Target, a bacterial fumarate hydrolyase: MRRRTRSHSTFSAGRTARPGCASAPAVTSSSGSSGAMALKPREIHLTTPISEEDVRGLRLLDRVYLSGTLWGIRDANLRRHLDEGVPLPDGVDYHDHPVLHEGSGYRRRDDGEWELTSGMGATTSTRMERWMSELITRYQCRVIWGKGGLREGSTRACREQGCVYVNTVGGAAAYYDERVKIRNVFWPDLTSQAVLELEVVNYGPGIVTIDCHGNNHNLQVLEQARDRRAARPANGAPR

Starting binder, a 78-residue minibinder: SKELIKILRKNLIDEVKSTFGEEYKKDKEFLIKVFSGVIDEKSYQKAMDILAKYDEEKFQELYISVHLFYLYIIQLNN

The predicted pose of the binder on its target:
């Protein structure tokens, strides 16, 4: 039986992985006793492909680690595809996979291989907000990994389609630098905003801040910030 | 681990430096001091009060970063 690694001419799901997903390890994480004085987050390890069931089982503040294929995306490649109608290159498929709002650069080595110029971190997610609902709906991507959170439209799409947002923990991705390799670069004319096919091993940690149930911890935290500001005297004068 | 915390701390300090210009020097220096030392509930709340003064998007992102850093540190110290 011939194994296919890539379709040759059209956008195809090209997937050889089973939907029976490696989510079984996701439930092996330990959880502290419910109602205890100390809050212990769950540590969830996800291996691609990641099913809808896997992400609907995630909770706010779960710690996530990713292994498998992670797609680097950014505003120029989102604009090319979703606004300008250019089809995704053969071999790019976000279905049942995580995407990363990519924040790092890469270069081509003399031997033709691709390498990162720094650890693969995340860039500000709100710059991509306007494309995320359509991306989630069209492709059924399962995890959006980024920095700073997303807003109401993305939260709704996560609930409706079964996707979560995972917030990077400041530079944690750089700590696992040796665990990220660039497998392919698509649309390299977009330079730092190309589509990246990353192979990752225990990429993370990240924190779930948008779940599949309409909850957005990023917005909750920003509401608290507004409440702090509103409670201050106008000029900050001592009382 | 100690190594992860060191990296997170350094990156948070760098984020403070890139977010605050010279017109915010006192707040910048206070935040760097807090994140260079042992952070506790009192110093965390002071840092959040400072960050909350500013509602531009870059400060909101930093507010979230500090919140998640503290959440992570608390969980590691328990």
């Amino acid at each position: 039986m011939r194994r296919r690694t890539r379709s040759h001419s059209t956008f195809s799901a090209g997937r050889t992985a089973r939907p029976g997903c490696a989510s079984a390890p996701a439930v092996t994480s330990s959880s502290g006793s419910s109602g205890a004085m100390a809050l212990k987050p769950r540590e969830i390890h996800l291996t691609t492909p990641i099913s809808e069931e896997d992400v609907r089982g995630l909770r706010l503040l779960d710690r996530v680690y990713l292994s498998g294929t992670l797609w680097g995306i950014r505003d120029a490649n989102l604009r090319r595809h979703l606004d300008e109608g250019v089809p995704l290159p053969d071999g790019v498929d976000y279905h049942d996979h995580p995407v990363l709002h990519e924040g790092s650069g890469y270069r081509r080595r003399d031997d033709g291989e691709w390498e990162l110029t720094s650890g693969m971190g995340a860039t500000t997610s709100t710059r991509m907000e306007r494309w995320m609902s359509e991306l989630i709906t069209r492709y059924q991507c399962r995890v959006i990994w980024g920095k700073g959170g997303l807003r109401e439209g993305s939260t709704r799409a996560c609930r409706e389609q079964g996707c979560v947002y995972v917030n990077t923990v400041g530079g944690a991705a750089a700590y696992y630098d040796e665990r990220v390799k660039i497998r392919n670069v698509f649309w390299p004319d977009l330079t730092s905003q190309a589509v990246l096919e990353l192979e990752v091993v225990n990429y993370g940690p990240g924190i779930v801040t948008i779940d599949c149930h309409g909850n957005n911890h990023n917005l909750q935290v920003l509401e608290q910030a507004r409440d702090r500001r509103a409670a201050r005297p106008a000029n900050g004068a001592p009382r | 681990s100690k190594e992860l915390i060191k990296i997170l701390r350094k990156n948070l300090i760098d984020e403070v430096k890139s977010t605050f210009g010279e017109e915010y020097k006192k707040d910048k220096e206070f935040l760097i001091k807090v994140f260079s030392g042992v952070i506790d509930e009192k110093s965390y709340q002071k840092a959040m009060d400072i960050l909350a003064k500013y509602d531009e998007e870059k400060f909101q992102e930093l507010y979230i970063s500090v919140h998640l850093f503290y959440l992570y540190i608390i969980q590691l110290n328990n």

The binder's fourth helix lay across the target's Ile207, Asn218, Val221 and Leu222, running from Thr124 and Lys147 at one end to Pro41 and Arg63 at the other. Its third helix faced the target's Arg228, Arg229 and Arg232, and its first met the stretch from Val169 to Tyr175. All structures and binding effects described here were computed, and none was measured in a laboratory.

## Round 1

The binder received E3R, K53I, E61D and I64M. Glu3 had no steady contact, and Lys53 rested on target Arg232. Glu61 hydrogen-bonded to target Thr124 and formed a salt bridge with Lys147, while Ile64 packed against target Gly148, Asn218 and Leu222.

Predicted affinity was essentially unchanged, and the starting design remained the running best. Arg3 reached target Tyr175 and Ile53 stayed on Arg232. The shorter Asp61 lost target Lys147, but Met64 kept the isoleucine's partners and added Val221, so gains may have offset losses.

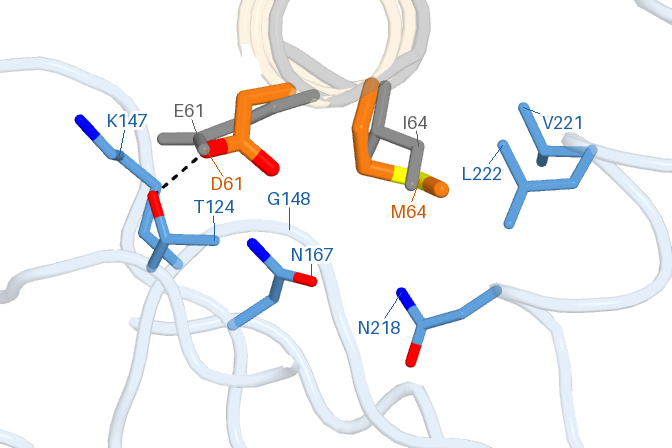
I64M and E61D near target Thr124, Lys147, Asn218 and Leu222, with old side chains gray, new ones orange and target residues blue. Dashes in these pictures mark polar contacts in a single prediction; the description keeps to bonds found in a majority of the models.

## Round 2

Next came L4M, Q45E, E57I and L68K. On the target, Leu4 had touched Ala172 and Tyr175, Gln45 and Glu57 had hydrogen-bonded to Arg228 and Thr126 respectively, and Leu68 had covered Asn167 and Ile207.

The modelled interaction got weaker, and the changes were dropped. Glu45 formed a salt bridge with target Arg228, but Met4 lost contact and Ile57 only grazed Thr126. Lys68 hydrogen-bonded to target Asn218, yet placing its charge against nonpolar Ile207 may have been costly. Binder Glu61 also lost its salt bridge.

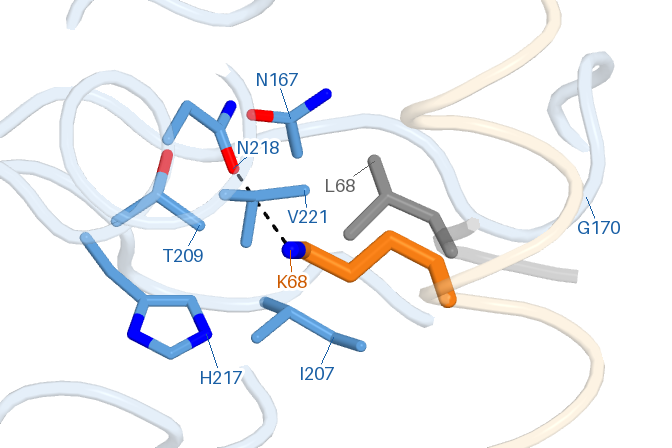
L68K beside target Asn167, Ile207 and Asn218.

## Round 3

L4E, I7K, Q45E and K53E were combined. Leu4 and Ile7 had both leaned on target Tyr175, while Gln45 and Lys53 had met target Arg228 and Arg232.

Predicted affinity held level, so the running best stood. Glu45 paired with target Arg228, and Glu53 with Arg232 and Arg239. Lys7 stayed on target Tyr175, but Glu4 only brushed Pro205. Exposed salt bridges compete with water, which may explain why they brought no net gain.

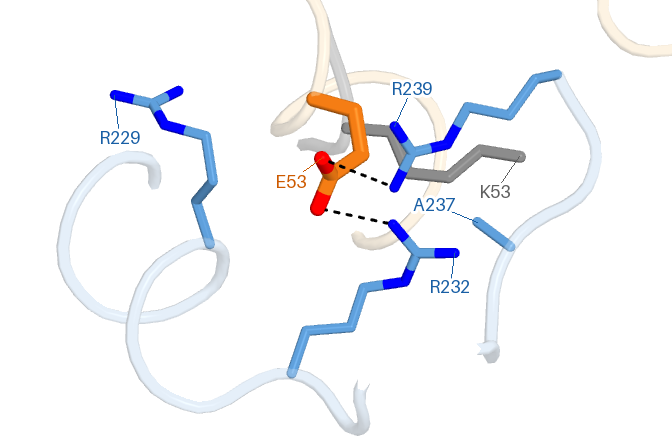
K53E among target Arg229, Arg232 and Arg239.

## Round 4

This round made I39F, Q45E, Q60D and Y63I. Ile39 had no stable contact, Gln45 bonded to target Arg228, and Gln60 touched Leu222. Binder Tyr63 lay on target Val221, Ala225 and Arg228, hydrogen-bonding to the last.

Predicted binding hardly moved, and nothing was kept. Phe39 made no lasting contact and Asp60 stayed on target Leu222. Ile63 packed on target Leu222 and Ala225 without the hydrogen bond, a loss perhaps balanced by Glu45's salt bridge to Arg228.

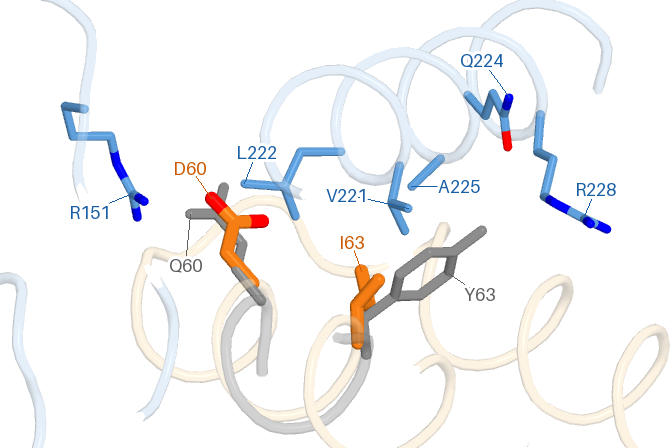
Y63I and Q60D near target Leu222, Ala225 and Arg228.

## Round 5

The changes were L4R, Q75D and N77L. Leu4 had packed on target Ala172 and Tyr175. Gln75 had touched target Pro41 and hydrogen-bonded to Arg63, while Asn77 had no steady partner.

Together they were predicted to boost binding, giving a new running best. Asp75 kept target Pro41 and formed a salt bridge with Arg63. That charge pairing was the likeliest benefit, though it was not tested alone: Leu77 made no steady contact, and Arg4 sat near the like charge of target Arg179.

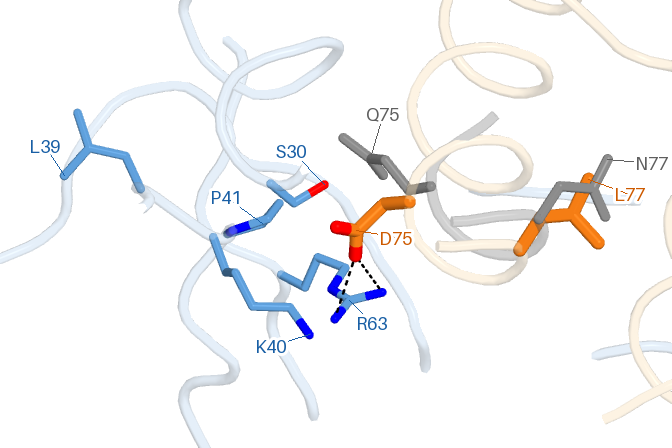
Q75D and N77L with target Lys40, Pro41 and Arg63.

## Round 6

I7A, A52T and I64L were applied to the new running best. Ile7 now only grazed target Ala173 and Ala174. Ala52 sat against target Ala225 and Arg228, with a backbone hydrogen bond to Arg229, and Ile64 against Gly148, Asn218 and Leu222.

Predicted affinity decreased sharply, and the set was discarded. The binder shifted, with Ala7 still barely in contact. Thr52 lost target Arg228, as did binder Met48 and Tyr63, and Leu64 traded target Gly148 for Val221. Different branching at either closely packed position may have unseated the helices.

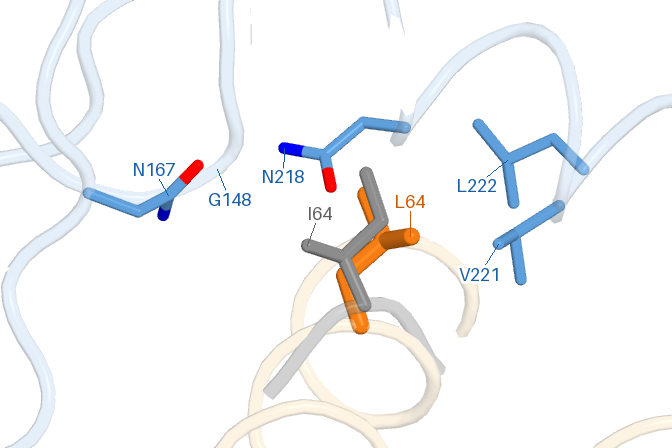
I64L near target Gly148, Asn218, Val221 and Leu222.

## Round 7

Here the binder took L8Q, Y44L, S65V and L76I. Leu8 had packed on target Val169. Tyr44 had skimmed target Gln224 and Arg228, Ser65 had skimmed Lys147, and Leu76 had no regular contact.

The modelled interaction became much weaker, leaving the running best in place. Gln8 only brushed target Val169 to Gly171, and the other new residues held no steady contact. The binder moved, and its third helix lost contacts with the target's arginines. Losing leucine's nonpolar packing may have contributed, but the contacts did not fully explain so large a drop.

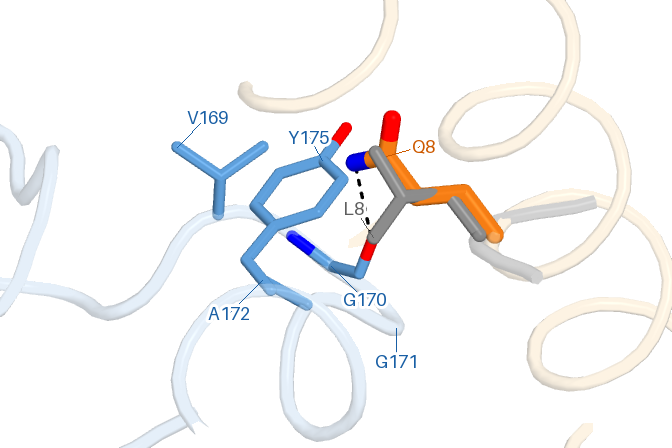
L8Q near target Val169, Gly170 and Gly171, with the old binder overlaid on the new pose.

## Round 8

K53W, D55E and L68T followed. Lys53 had touched the similarly charged target Arg232, Asp55 had rested on Arg229, and Leu68 had covered Asn167, Ile207 and Thr209.

Predicted affinity stayed about the same, and none was carried forward. In a shifted pose, Trp53 lay on target Arg232 and Ala237, and Glu55 formed a salt bridge with Arg229. These gains may have compensated for the smaller Thr68's slight contact and for hydrogen bonds lost by binder Glu57 and Glu61.

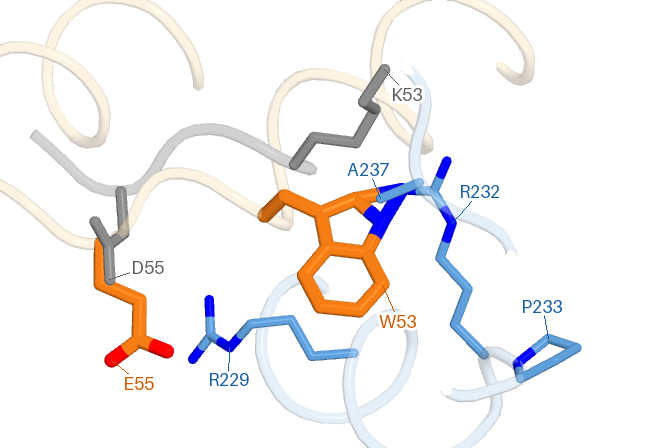
K53W and D55E beside target Arg229, Arg232 and Ala237.

## Round 9

The round introduced Y54K, Q60R, I64T and L71I. On the target, Tyr54 had grazed Arg229, Gln60 had touched Leu222, Ile64 had spanned Gly148, Asn218 and Leu222, and Leu71 had packed on Ala26 and Leu61.

This was predicted to diminish binding greatly, and the running best was retained. The binder moved. Thr64 lost target Leu222, Ile71 and Lys54 made only glancing contacts, and Arg60 lay near target Arg151 and Arg226. Thinner nonpolar packing and charge repulsion probably both mattered.

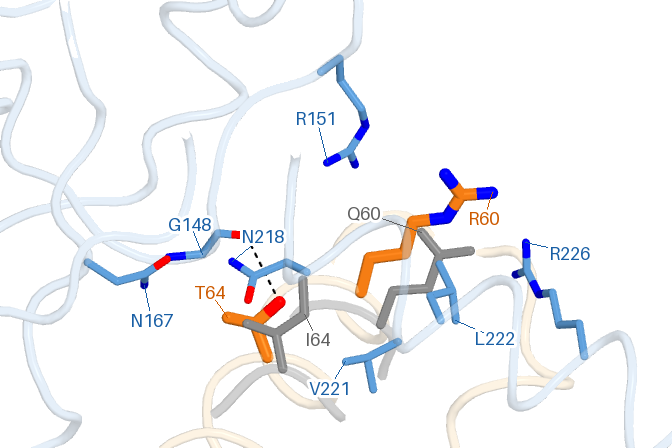
I64T and Q60R near target Arg151, Asn218, Leu222 and Arg226.

## Round 10

N11R, D55L and I64E were tried together. Asn11 had lain on target Gly170 and Gly171, Asp55 on Arg229, and Ile64 on Gly148, Asn218 and Leu222.

Predicted affinity was far lower, so the changes were set aside. The pose shifted, with Arg11 retaining only target Gly171 and Leu55 spreading over Ala225, Arg226 and Arg229. Glu64 hydrogen-bonded to target Asn218 but gave up the isoleucine's packing, suggesting that a charged group suited this spot poorly.

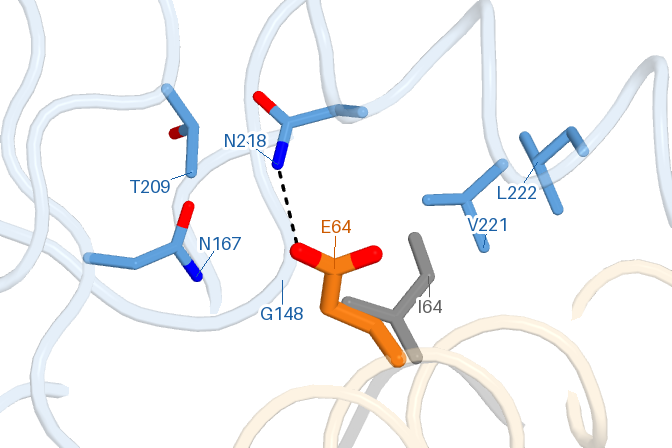
I64E near target Gly148, Asn218 and Leu222.

## Round 11

This set comprised N11S, A52S, F69S and Y72M. Asn11 had touched target Gly170 and Gly171, and Ala52 had met Ala225, Arg228 and Arg229. Phe69 lacked a steady partner, while Tyr72 packed on target Arg63, Val169 and Pro205.

Predicted affinity increased, and this design became the running best. Ser11 hydrogen-bonded to the backbone of target Gly171, which a glycine leaves accessible. Flexible Met72 kept the tyrosine's partners and added target Ile207. Ser52 preserved alanine's contacts, and Ser69 brushed target Val169 and Gly170. Ser11 and Met72 were plausible contributors, though neither was isolated.

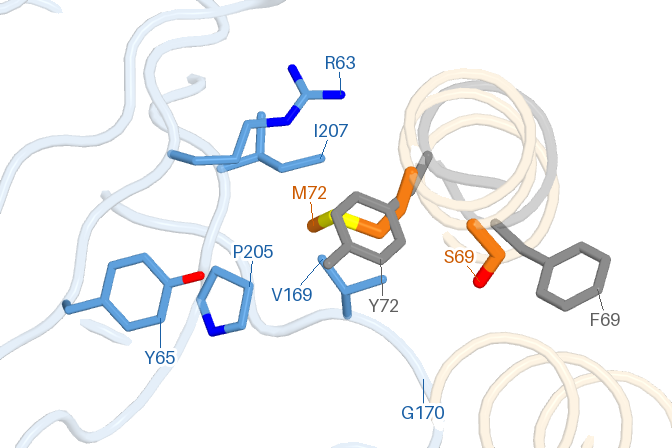
Y72M and F69S with target Arg63, Val169, Pro205 and Ile207.

## Round 12

D49P, E61K, L68S and D75F went into that design. Asp49, Glu61 and Asp75 had formed salt bridges with target Arg228, Lys147 and Arg63, respectively. Leu68 had covered target Asn167, Ile207 and Thr209.

The modelled interaction weakened severely, and all were rejected. The binder shifted, and every new residue was left with only marginal contact. Removing the salt bridges together was a likely cause, and proline may also have disturbed the third helix.

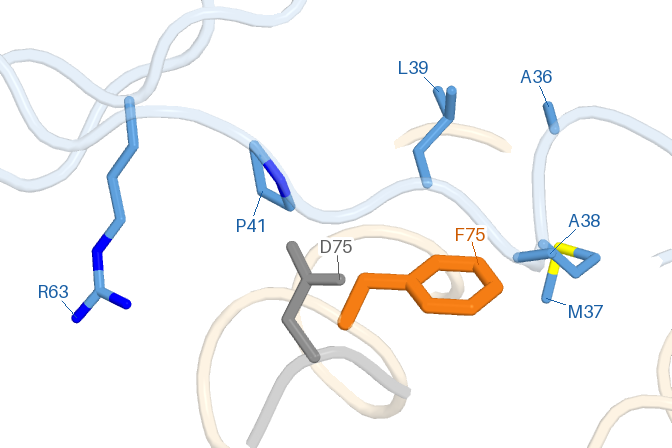
D75F near target Pro41 and Arg63.

## Round 13

The next changes were S11L, M48K and Y54W. Ser11 had touched target Gly170 and bonded to Gly171's backbone, Met48 had packed on Arg228, and Tyr54 had skimmed Arg229.

Predicted affinity was lower, and the running best stayed. Leu11 packed on target Gly170 and Ala172 but could not make serine's hydrogen bond, while Lys48 placed positive charge against Arg228. Either could account for the decline. Trp54 remained as peripheral as the tyrosine.

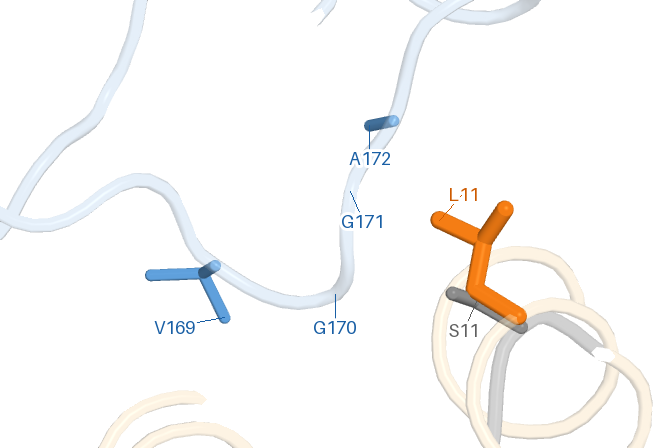
S11L beside target Gly170, Gly171 and Ala172.

## Round 14

R4M, E61L, L68A and S69D were made. Arg4 had grazed target Tyr175 and Pro205, and Ser69 had grazed Val169 and Gly170. Glu61 had bonded to target Thr124 and Lys147, and Leu68 had packed on Asn167, Ile207 and Thr209.

No clear change in binding was predicted, and the set was not adopted. Met4 packed on target Tyr175, Leu61 on Thr124 and Gly148, and Asp69 hydrogen-bonded to Gly170's backbone. Ala68 made little contact, but binder Leu71 moved onto target Ile207. These gains apparently covered the losses.

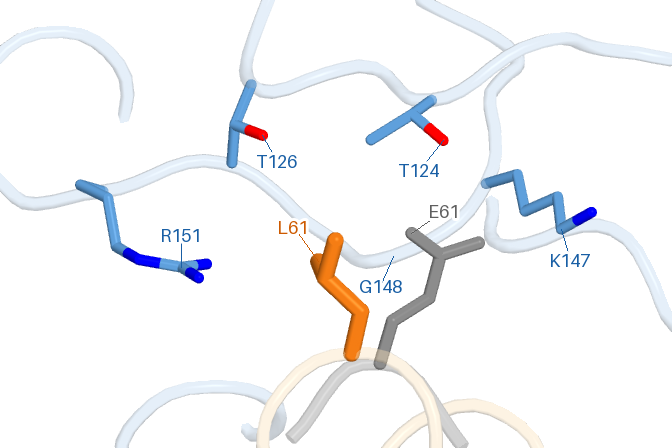
E61L near target Thr124, Lys147 and Gly148.

## Round 15

The binder received E41L, K53Y, Y54S and D55N. Glu41 had no steady contact, and Lys53 rested on target Arg232 and Pro238. Tyr54 brushed target Arg229, with which Asp55 now formed a salt bridge.

Predicted affinity decreased, so the changes were dropped. Tyr53 added target Gly236 and Ala237, while Leu41 and Ser54 gained nothing. Neutral Asn55 scarcely reached target Arg229, and that lost charge pair was a plausible cause. Binder Leu71 also lost its backbone hydrogen bond to target Arg63.

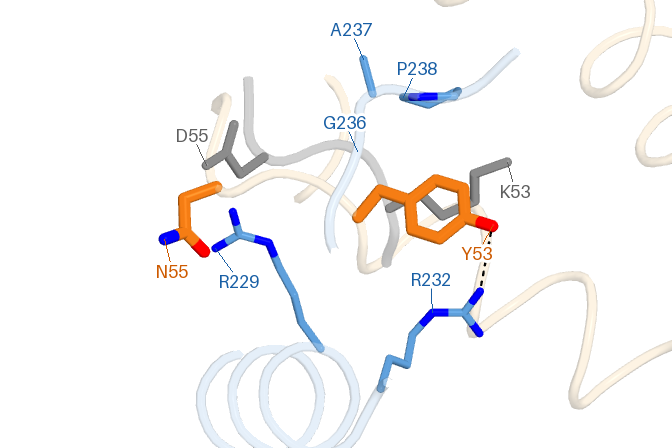
K53Y and D55N near target Arg229, Arg232 and Pro238.

## What the predictions favored

The best design overall came from round 11, and its predicted interface was confident. It carried L4R, N11S, A52S, F69S, Y72M, Q75D and N77L.

Final binder: SKERIKILRKSLIDEVKSTFGEEYKKDKEFLIKVFSGVIDEKSYQKAMDILSKYDEEKFQELYISVHLSYLMIIDLLN

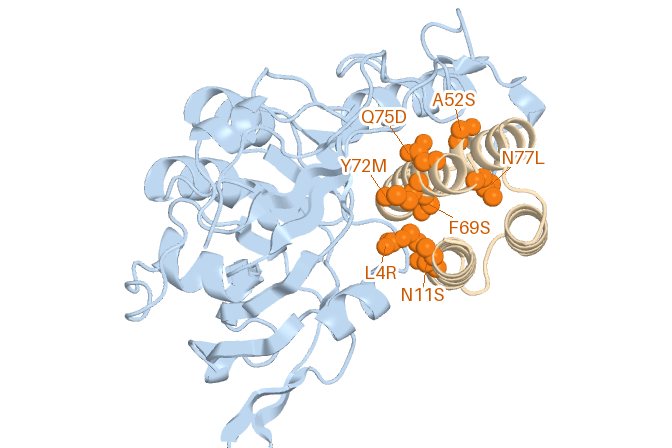
The final complex, with the target pale blue, the binder pale orange and side chains that differ from the start as orange spheres.

Because changes always came in groups, preferences at single positions remained inferences. The predictions favored nonpolar packing along the binder's fourth helix, with Met72 against target Val169, Pro205 and Ile207, and Ile64 spanning target Gly148, Asn218 and Leu222. Methionine was tolerated at 64, whereas leucine, threonine and glutamate each accompanied a large predicted loss. Binder position 68 could shrink when other contacts made up for it.

Around this core, the predictions favored acidic residues facing the target's positive charges: binder Asp75 at target Arg63, Asp49 at Arg228 and Asp55 at Arg229. Glu61 paired with target Lys147 but was replaceable by aspartate or leucine. Small side chains suited binder positions 11 and 52, with Ser11 bonding to the target's backbone, and nonpolar ones suited 8 and 48. The predictions argued against positive charge at binder positions 48, 60, 61 and 68, bulky residues at 11, and removing several salt bridges at once.